# Fitting an antibody to a PhzF family protein

A loop phenylalanine, lying just before a short helix, is the landmark of this site on a PhzF family phenazine biosynthesis protein from a Verrucomicrobiota bacterium. An antibody Fv spans that loop, the helix and a neighbouring strand. All structures here are computed, and every verdict on binding is a prediction drawn from a modelled interface, not a measurement.

Target: MGKRTYEFVQLDVFTRTPLTGNPLAVFTDARGLSDGEMQALAREMNLSETTFILPRERATEARAGKQVRIFTVAEELPFAGHPTLGTALYLYNLRSDRGLKTTDEIVLDLKAGRIPVRFAADSEKSGP

Starting antibody: VH: EVQLVESGGGLVQPGKSLKLSCEASGFTFSDYWMHWVRQAPGRGLESVAYILVDGKTTKYADAVKGRFTVSRDNAKNLLFLQMNILKSEDTAMYYCARGGLGLDYWGQGTMVTVSS VL: DIQMTQSPSSLPASLGDRVTINCQASQDIGRELNWYQQKPGKAPKLLIYYASLLADGVPSRFSGSGSGRDSSFTISSLESEDIGSYYCQQDYLGTFTFGPGTKLEIK

A model of the two together, with the target as the first chain:
């Protein structure tokens, strides 16, 4: 059986409160992972939360937003504020780095529902 | 313009039932999970229940568990709260609120009074 | 369950004052905390989410800070329209609990 490789980034969610780095791991393309594999990876990361981005067809993402799953070391959460804001920030910065900035909003499609996250039009804003 | 309008409140006797409705407009209702929050006269806010977009995943405050049922009709943009076996402690203004990063939109509430 | 407390329970203040309201959770909730304003006879309104982020349309004189168990809410310069009650609320791990509220009155 061949090895599978999944890329992730680890983020310190930017806030105006300097004392509370709460790192977040974001698997940037988690297509092909099972629920059990996502839970096992979250346990291996051993952070408060780990998120998994599941890319979909462009038309689907335009309508529904970016599909994201959220796991603690113990269980999946349908929603949580910290991983939602951190993952949205990653996606916002990724679009800016690639010159694809058409809006100040990132929409996440979570198990709980959709979350629009708005950002300042420039790099002055910390967090959403 | 996002609007949430509650209805169905009134005066009921202890032990009876009442069903509240919340009609949503100005946003895609089926995309958002929803909350019921209540406030007894002169008192603070209390979480009652929420329901996720699937219409199946719910959570209740301990005080109402087993007596209240939250449900939704995504096609009609309606949120419901079925309240059974009402007690005087359930007397409150009942608000519906939209879920998200905080409860960002609230209705004006519907008053429920449980009194003999 | 996560219990929330607020201090003070009642706060008389003068126009232009800097006002601070404190909120404490019974356990570490990170920054999963929101602040609401309820003017007399009105529905609550979200002011602050994720401990420190302003909701849309909220004036910059409102701010929040804190993490873990302790959070605070500040009005930098009190205006007459700020009369009402203020509630903190945690949403940690799918649970929702409000603090008991702080009644802000203009002297």
């Amino acid at each position: 059986m061949g090895k599978r490789t999944y890329e992730f980034v680890q983020l310190d969610v930017f806030t105006r409160t300097p004392l509370t780095g709460n790192p977040l791991a974001v698997f940037t393309d988690a297509r092909g992972l099972s629920d059990g594999e996502m839970q096992a990876l979250a346990r291996e990361m051993n952070l408060s939360e780990t998120t998994f981005i599941l890319p979909r067809e462009r038309a689907t993402e335009a309508r529904a937003g970016k599909q994201v799953r959220i796991f603690t070391v113990a269980e999946e959460l349908p929603f949580a504020g910290h991983p939602t804001l951190g993952t949205a920030l990653y996606l916002y910065n990724l679009r800016s780095d690639r010159g694809l900035k058409t809006t100040d909003e990132i929409v996440l499609d979570l198990k709980a529902g959709r979350i629009p996250v708005r950002f300042a039009a420039d790099s002055e804003k910390s967090g959403p | 313009e996002v609007q949430l309008v509650e209805s169905g409140g009134g005066l009921v006797q202890p032990g009876k039932s009442l069903k509240l409705s919340c009609e949503a407009s100005g946003f895609t209702f089926s995309d958002y999970w929803m909350h019921w929050v209540r406030q007894a006269p002169g008192r603070g806010l209390e979480s009652v229940a929420y329901i996720l977009v699937d219409g199946k995943t719910t959570k209740y405050a301990d005080a109402v568990k087993g007596r209240f049922t939250v449900s939704r009709d995504n096609a009609k943009n309606l949120l419901f709260l079925q309240m059974n076996i009402l007690k005087s402690e359930d007397t409150a203004m009942y608000y519906c609120a939209r879920g998200g990063l905080g409860l960002d939109y609230w209705g004006q509430g519907t008053m429920v009074t449980v009194s003999s | 369950d996560i219990q929330m407390t607020q201090s003070p329970s009642s706060l008389p203040a003068s126009l232009g004052d800097r006002v601070t309201i404190n909120c404490q959770a019974s356990q570490d909730i990170g920054r999963e905390l929101n602040w609401y304003q309820q003017k007399p006879g009105k529905a609550p309104k979200l002011l602050i989410y994720y401990a420190s982020l302003l909701a849309d349309g909220v004036p910059s004189r409102f701010s929040g800070s804190g993490s873990g168990r302790d959070s605070s809410f500040t009005i930098s310069s009190l205006e007459s329209e700020d009369i009402g009650s203020y509630y903190c609320q945690q949403d940690y791990l799918g649970t929702f609990t409000f603090g008991p509220g702080t009644k802000l009155e203009i002297k």

HC and LC mark the antibody's heavy and light chain residues, and unprefixed residues belong to the target. Numbering runs sequentially along each chain. Every trial modifies the template, the best design so far.

## The helix and its surroundings

What does HC D31S/W33N with LC E32I/Y50F do? HC D31 forms a salt bridge with R114, and HC W33 rests against F79, A112 and I115. LC E32 hydrogen-bonds to the backbone of G81 and H82, near the like-charged E49. LC Y50 lies against the helix and hydrogen-bonds to H82.

Prediction: The variant underperforms badly in silico and yields no reliable pose. Losing aromatic packing and polar contacts together probably costs too much, though no substitution can be singled out.

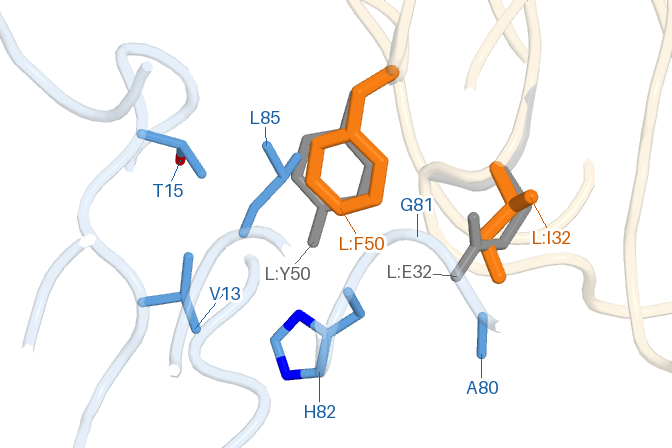
LC Y50F/E32I overlaid on the template's pose near G81, H82 and L85, with old side chains gray, new ones orange and target residues blue. Dashes in these pictures mark polar contacts in a single prediction; a bond that most other predictions lack is treated as absent in the text.

LC R31, in CDR-L1, makes no lasting contact with the target. Does LC R31T matter?

Prediction: This single substitution is predicted to impair binding severely, leaving the pose uncertain. The contacts do not explain why.

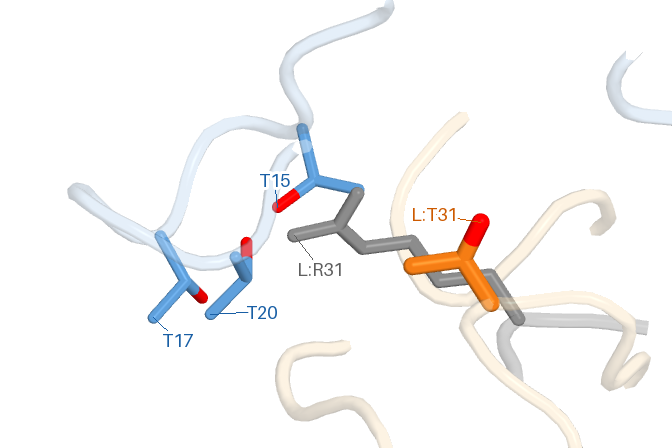
LC R31T beside target residues T15, T17 and T20.

LC D56 forms a salt bridge with R118, while LC D91 has no regular partner on the target. How does LC D56K/D91N fare?

Prediction: The pair outperforms in silico and becomes the template. LC K56 only grazes R118, LC N91 brushes F79, and HC L101 gains packing against T84. Either the added packing or the less negative charge may outweigh the lost salt bridge, but the two substitutions cannot be separated.

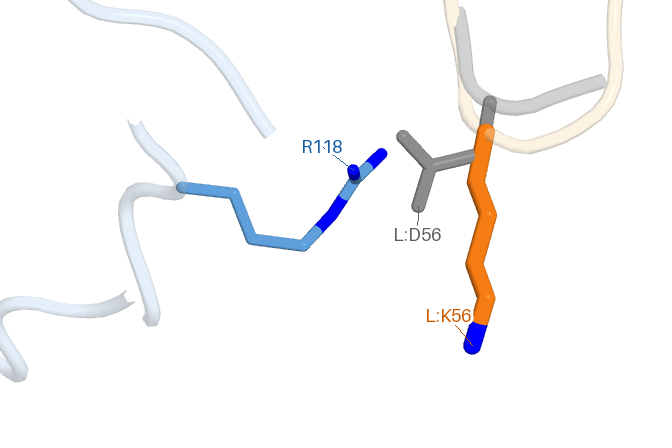
LC D56K beside the target's R118.

What follows from HC V53T/G55E with LC E32D/K56D? HC V53 packs against A112 and G113 and shares a backbone hydrogen bond with A112, while HC G55 has no stable contact. LC E32 bonds to the helix backbone, and LC K56 just reaches R118.

Prediction: The combination is predicted to impair binding. The R118 salt bridge returns and HC Y32 gains packing against P116, but HC T53 and LC D32 keep only faint contacts, and HC E55 finds no partner. The lost hydrogen bonds are a likely cause. Aspartate has glutamate's charge but is one carbon shorter, perhaps too short for this helix.

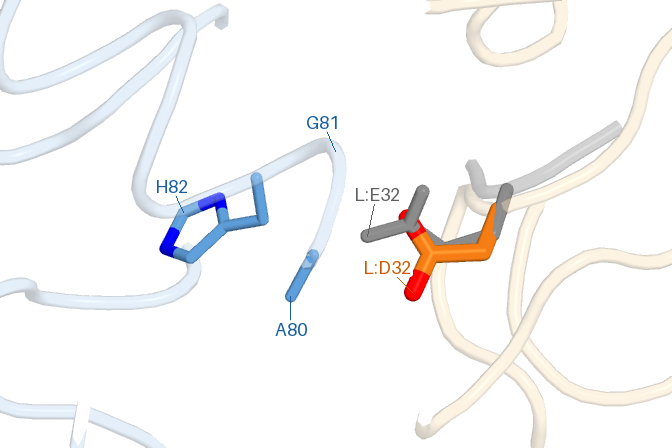
LC E32D beside target residues A80, G81 and H82.

## The strand and the hydrophobic centre

HC G100 lightly touches F79 and I115, and LC R31 skims F14. What is the effect of HC G100T with LC R31K?

Prediction: This pair underperforms in silico. HC T100 packs against I115, LC K31 has no persistent contact, and LC K56 now sits near the similarly positive R118. That repulsion may offset the added packing.

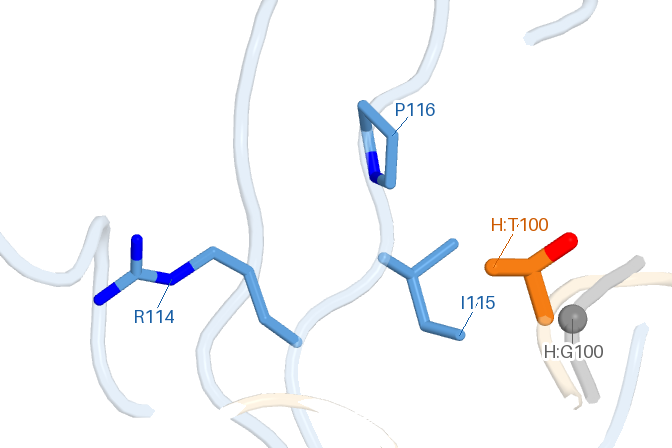
HC G100T beside target residues R114, I115 and P116.

HC L52 rests on P78 and A112, and HC V53 bonds to the A112 backbone. LC E32 bonds to the helix, and LC L93 leans on L77. Where does HC L52H/V53I with LC E32Y/L93V lead?

Prediction: It is predicted to impair binding greatly, and no dependable pose emerges. A bulky tyrosine may fail to replace glutamate's hydrogen bonds, or histidine may suit a nonpolar patch poorly. This trial cannot assign the blame.

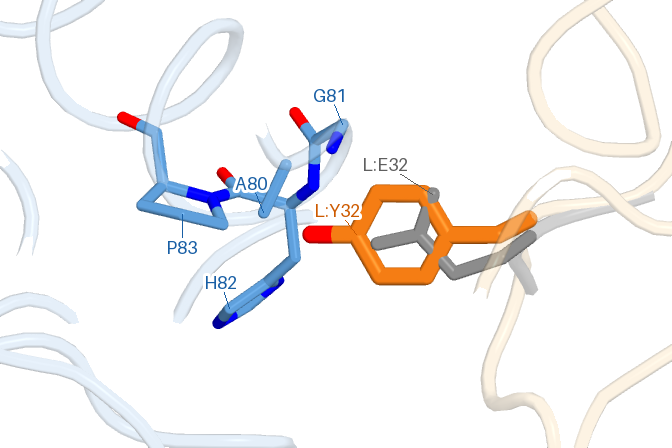
LC E32Y overlaid on the template's pose near A80, G81, H82 and P83.

How about HC D31E/L101G? HC D31 holds R114 through both side chain and backbone, and HC L101 nestles among F79, T84, L85 and I115.

Prediction: The variant underperforms by a wide margin in silico, with its placement unresolved. Glutamate preserves the charge, so the likelier cause is glycine, which removes a hydrophobic side chain linking the target's loop, helix and strand. The longer acid could also contribute.

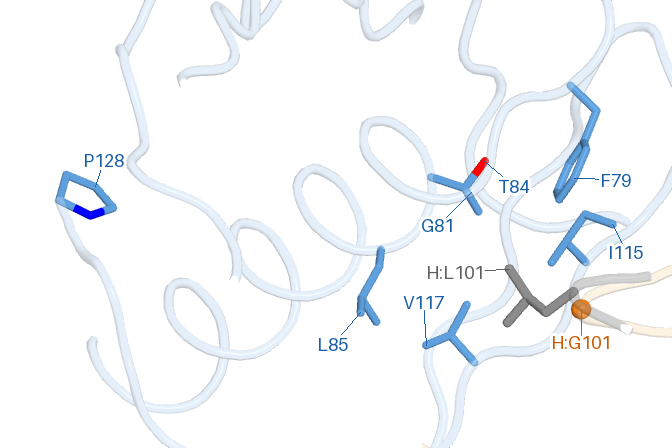
HC L101G among target residues F79, T84, L85 and I115.

HC D31 pairs with R114, and HC Y32 brushes R114 and P116. HC W33 covers F79, A112, G113 and I115, while HC V53 lies against A112 and G113. What happens with HC D31A/Y32G/W33I/V53I?

Prediction: These substitutions are predicted to impair binding. HC A31 and HC I53 retain their backbone hydrogen bonds and packing, but the salt bridge disappears, HC G32 loses touch, and HC I33 packs against A112 alone. Backbone pairing apparently cannot make up for the missing side-chain contacts.

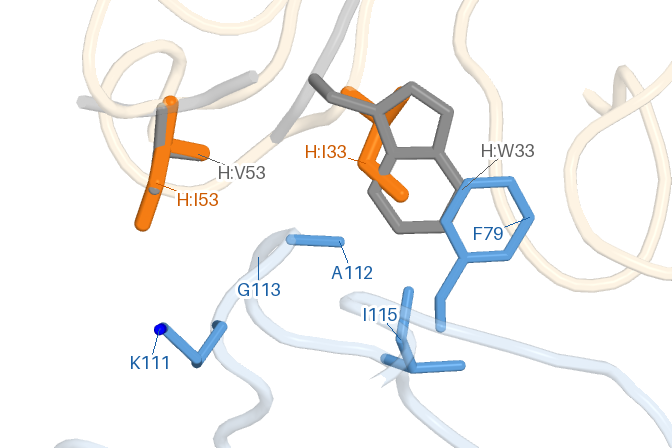
HC V53I/W33I near target residues F79, A112, G113 and I115.

Neither HC G99 nor LC Y92 consistently meets the target. HC G100 grazes F79 and I115, and LC R31 grazes F14. How does HC G99A/G100T with LC R31K/Y92H compare with the template?

Prediction: The set is predicted to improve binding, and all four substitutions carry forward. HC T100 packs against P116, LC K31 brushes F14, and HC W33 loses its packing against I115. HC G100T with LC R31K underperforms on the same template, so HC G99A, LC Y92H or both make the difference. Neither gains a stable target contact, which suggests an indirect effect, perhaps on loop shape.

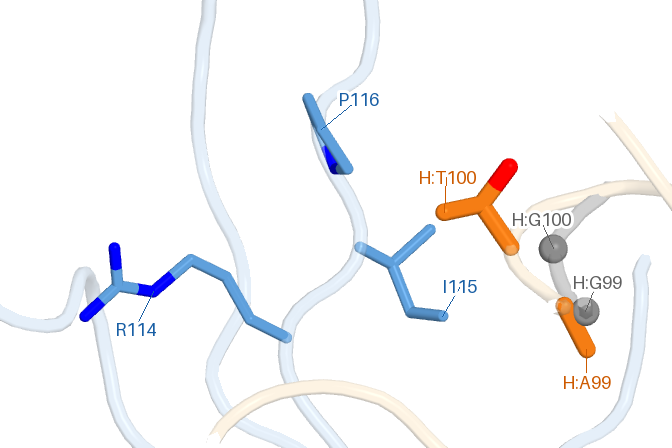
HC G99A/G100T beside target residues R114, I115 and P116.

HC L101 still sits among F79, T84, L85 and I115. What does the larger side chain of HC L101F bring?

Prediction: Phenylalanine underperforms leucine in silico. It keeps those partners and adds G81 and V117, but HC V53 loses its backbone hydrogen bond to A112. The ring may shift the antibody enough to disturb that pairing, so extra contact in one place can have a cost elsewhere.

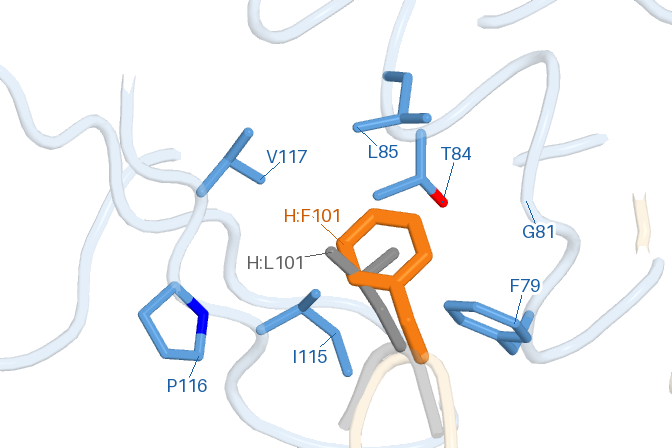
HC L101F among target residues F79, G81, T84, L85, I115 and V117.

## The helix face and the light chain rim

LC Y50 lies against F14, G81, H82 and L85 and hydrogen-bonds to H82, while HC L101 occupies the hydrophobic centre. How does the interface respond to HC L101S with LC Y50D?

Prediction: The pair is predicted to impair binding sharply, and the model settles on no clear pose. Small polar side chains probably cover these nonpolar surfaces poorly, and burying them means giving up favourable contact with water.

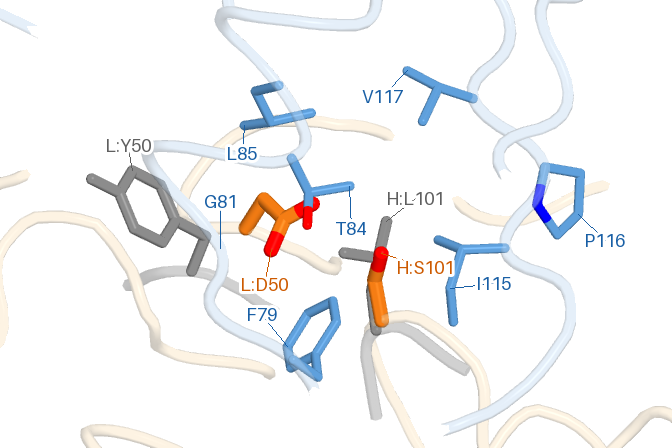
HC L101S and LC Y50D near target residues F79, G81, T84, L85 and I115.

What comes of HC D31S/T100S with LC Y49F/Y50F? HC D31 forms the R114 salt bridge, HC T100 rests on P116, the framework residue LC Y49 skims L85, and LC Y50 hydrogen-bonds to H82.

Prediction: This variant underperforms heavily in silico and has no trustworthy pose. Each change is chemically modest, but together they remove a charge, a methyl group and two hydroxyls. Losing the interactions with R114 and H82 is a plausible cause.

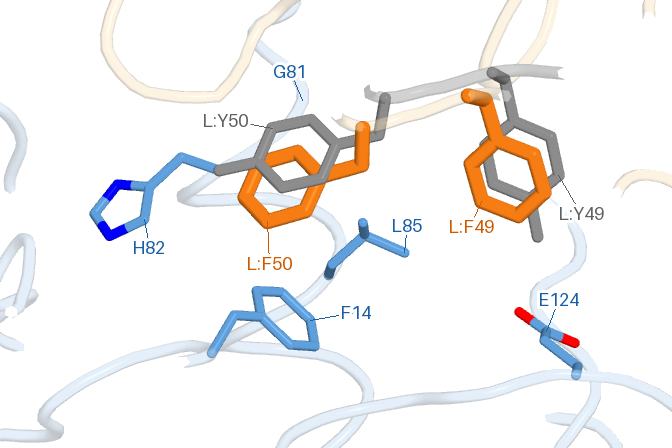
LC Y49F/Y50F near target residues F14, G81, H82 and L85.

LC L93, in CDR-L3, now makes only glancing contact with T72 and L77. What does LC L93V do on its own?

Prediction: Valine outperforms leucine in silico and joins the template. It makes no lasting target contact, so the contacts leave the gain unexplained. The same substitution appears in an earlier, much poorer combination, a reminder that a group's result need not apply to each member.

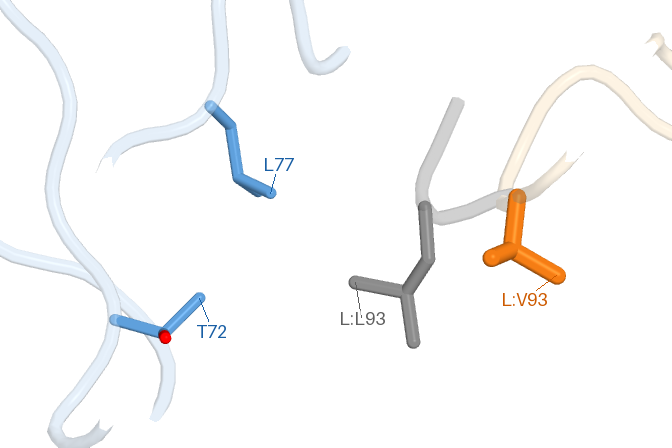
LC L93V beside target residues T72 and L77.

LC Y50 covers G81, H82 and L85 and keeps its hydrogen bond to H82. How does LC Y50V fare?

Prediction: The substitution is predicted to impair binding. Valine packs against F14 and L85 but gives up G81 and H82. Elsewhere, LC K31 gains packing against F14 and LC L53 against L85, while HC L101 loses its packing against L85. These new contacts seem a poor exchange for tyrosine's reach and hydrogen bond.

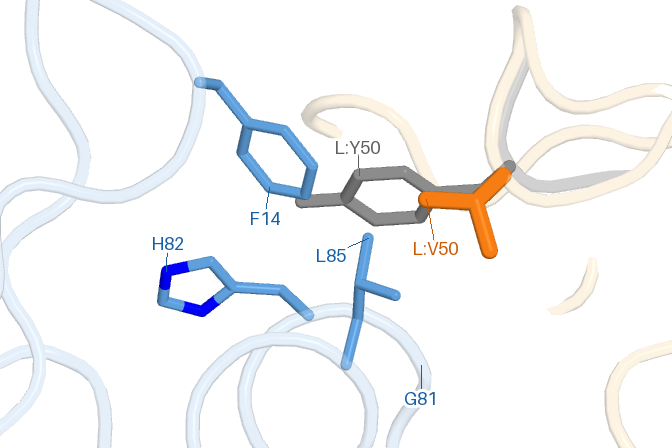
LC Y50V near target residues F14, G81, H82 and L85.

## The whole interface

The best design carries HC G99A/G100T and LC R31K/D56K/D91N/Y92H/L93V. It far outperforms the starting antibody in silico, and its interface is modelled with confidence.

Final antibody: VH: EVQLVESGGGLVQPGKSLKLSCEASGFTFSDYWMHWVRQAPGRGLESVAYILVDGKTTKYADAVKGRFTVSRDNAKNLLFLQMNILKSEDTAMYYCARATLGLDYWGQGTMVTVSS VL: DIQMTQSPSSLPASLGDRVTINCQASQDIGKELNWYQQKPGKAPKLLIYYASLLAKGVPSRFSGSGSGRDSSFTISSLESEDIGSYYCQQNHVGTFTFGPGTKLEIK

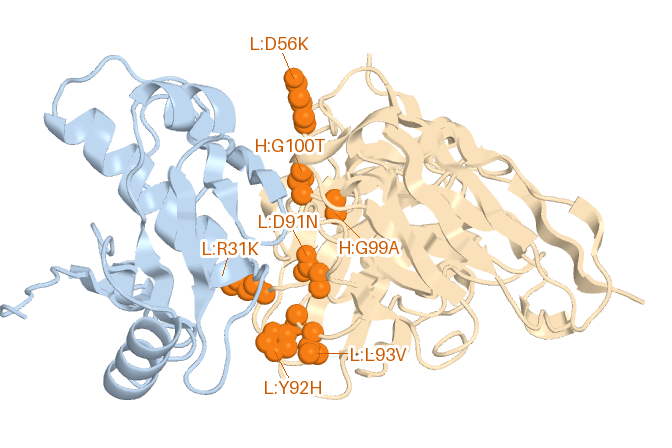
The final complex, with the target pale blue, the antibody pale orange and side chains that differ from the start as orange spheres.

At the centre, the predictions favor a medium-sized hydrophobic residue, HC L101, against F79, T84, L85 and I115. Along the helix they favor LC Y50, which combines ring packing with a hydrogen bond to H82. Single substitutions support both choices.

Combined substitutions give less direct support for the rest. The predictions favor LC E32 reaching the helix backbone, acidic HC D31 pairing with R114, and the broad ring of HC W33 covering F79 and A112. Nonpolar HC L52 and HC V53 pack around A112, and HC T100 meets P116 when accompanied by its fellow substitutions.

The changes to avoid are an aromatic or very small replacement for HC L101, shorter side chains facing the helix, and anything that breaks the backbone pairing with A112. Residues with little contact also deserve care: the predictions favor valine at LC 93 and strongly disfavor threonine at LC 31.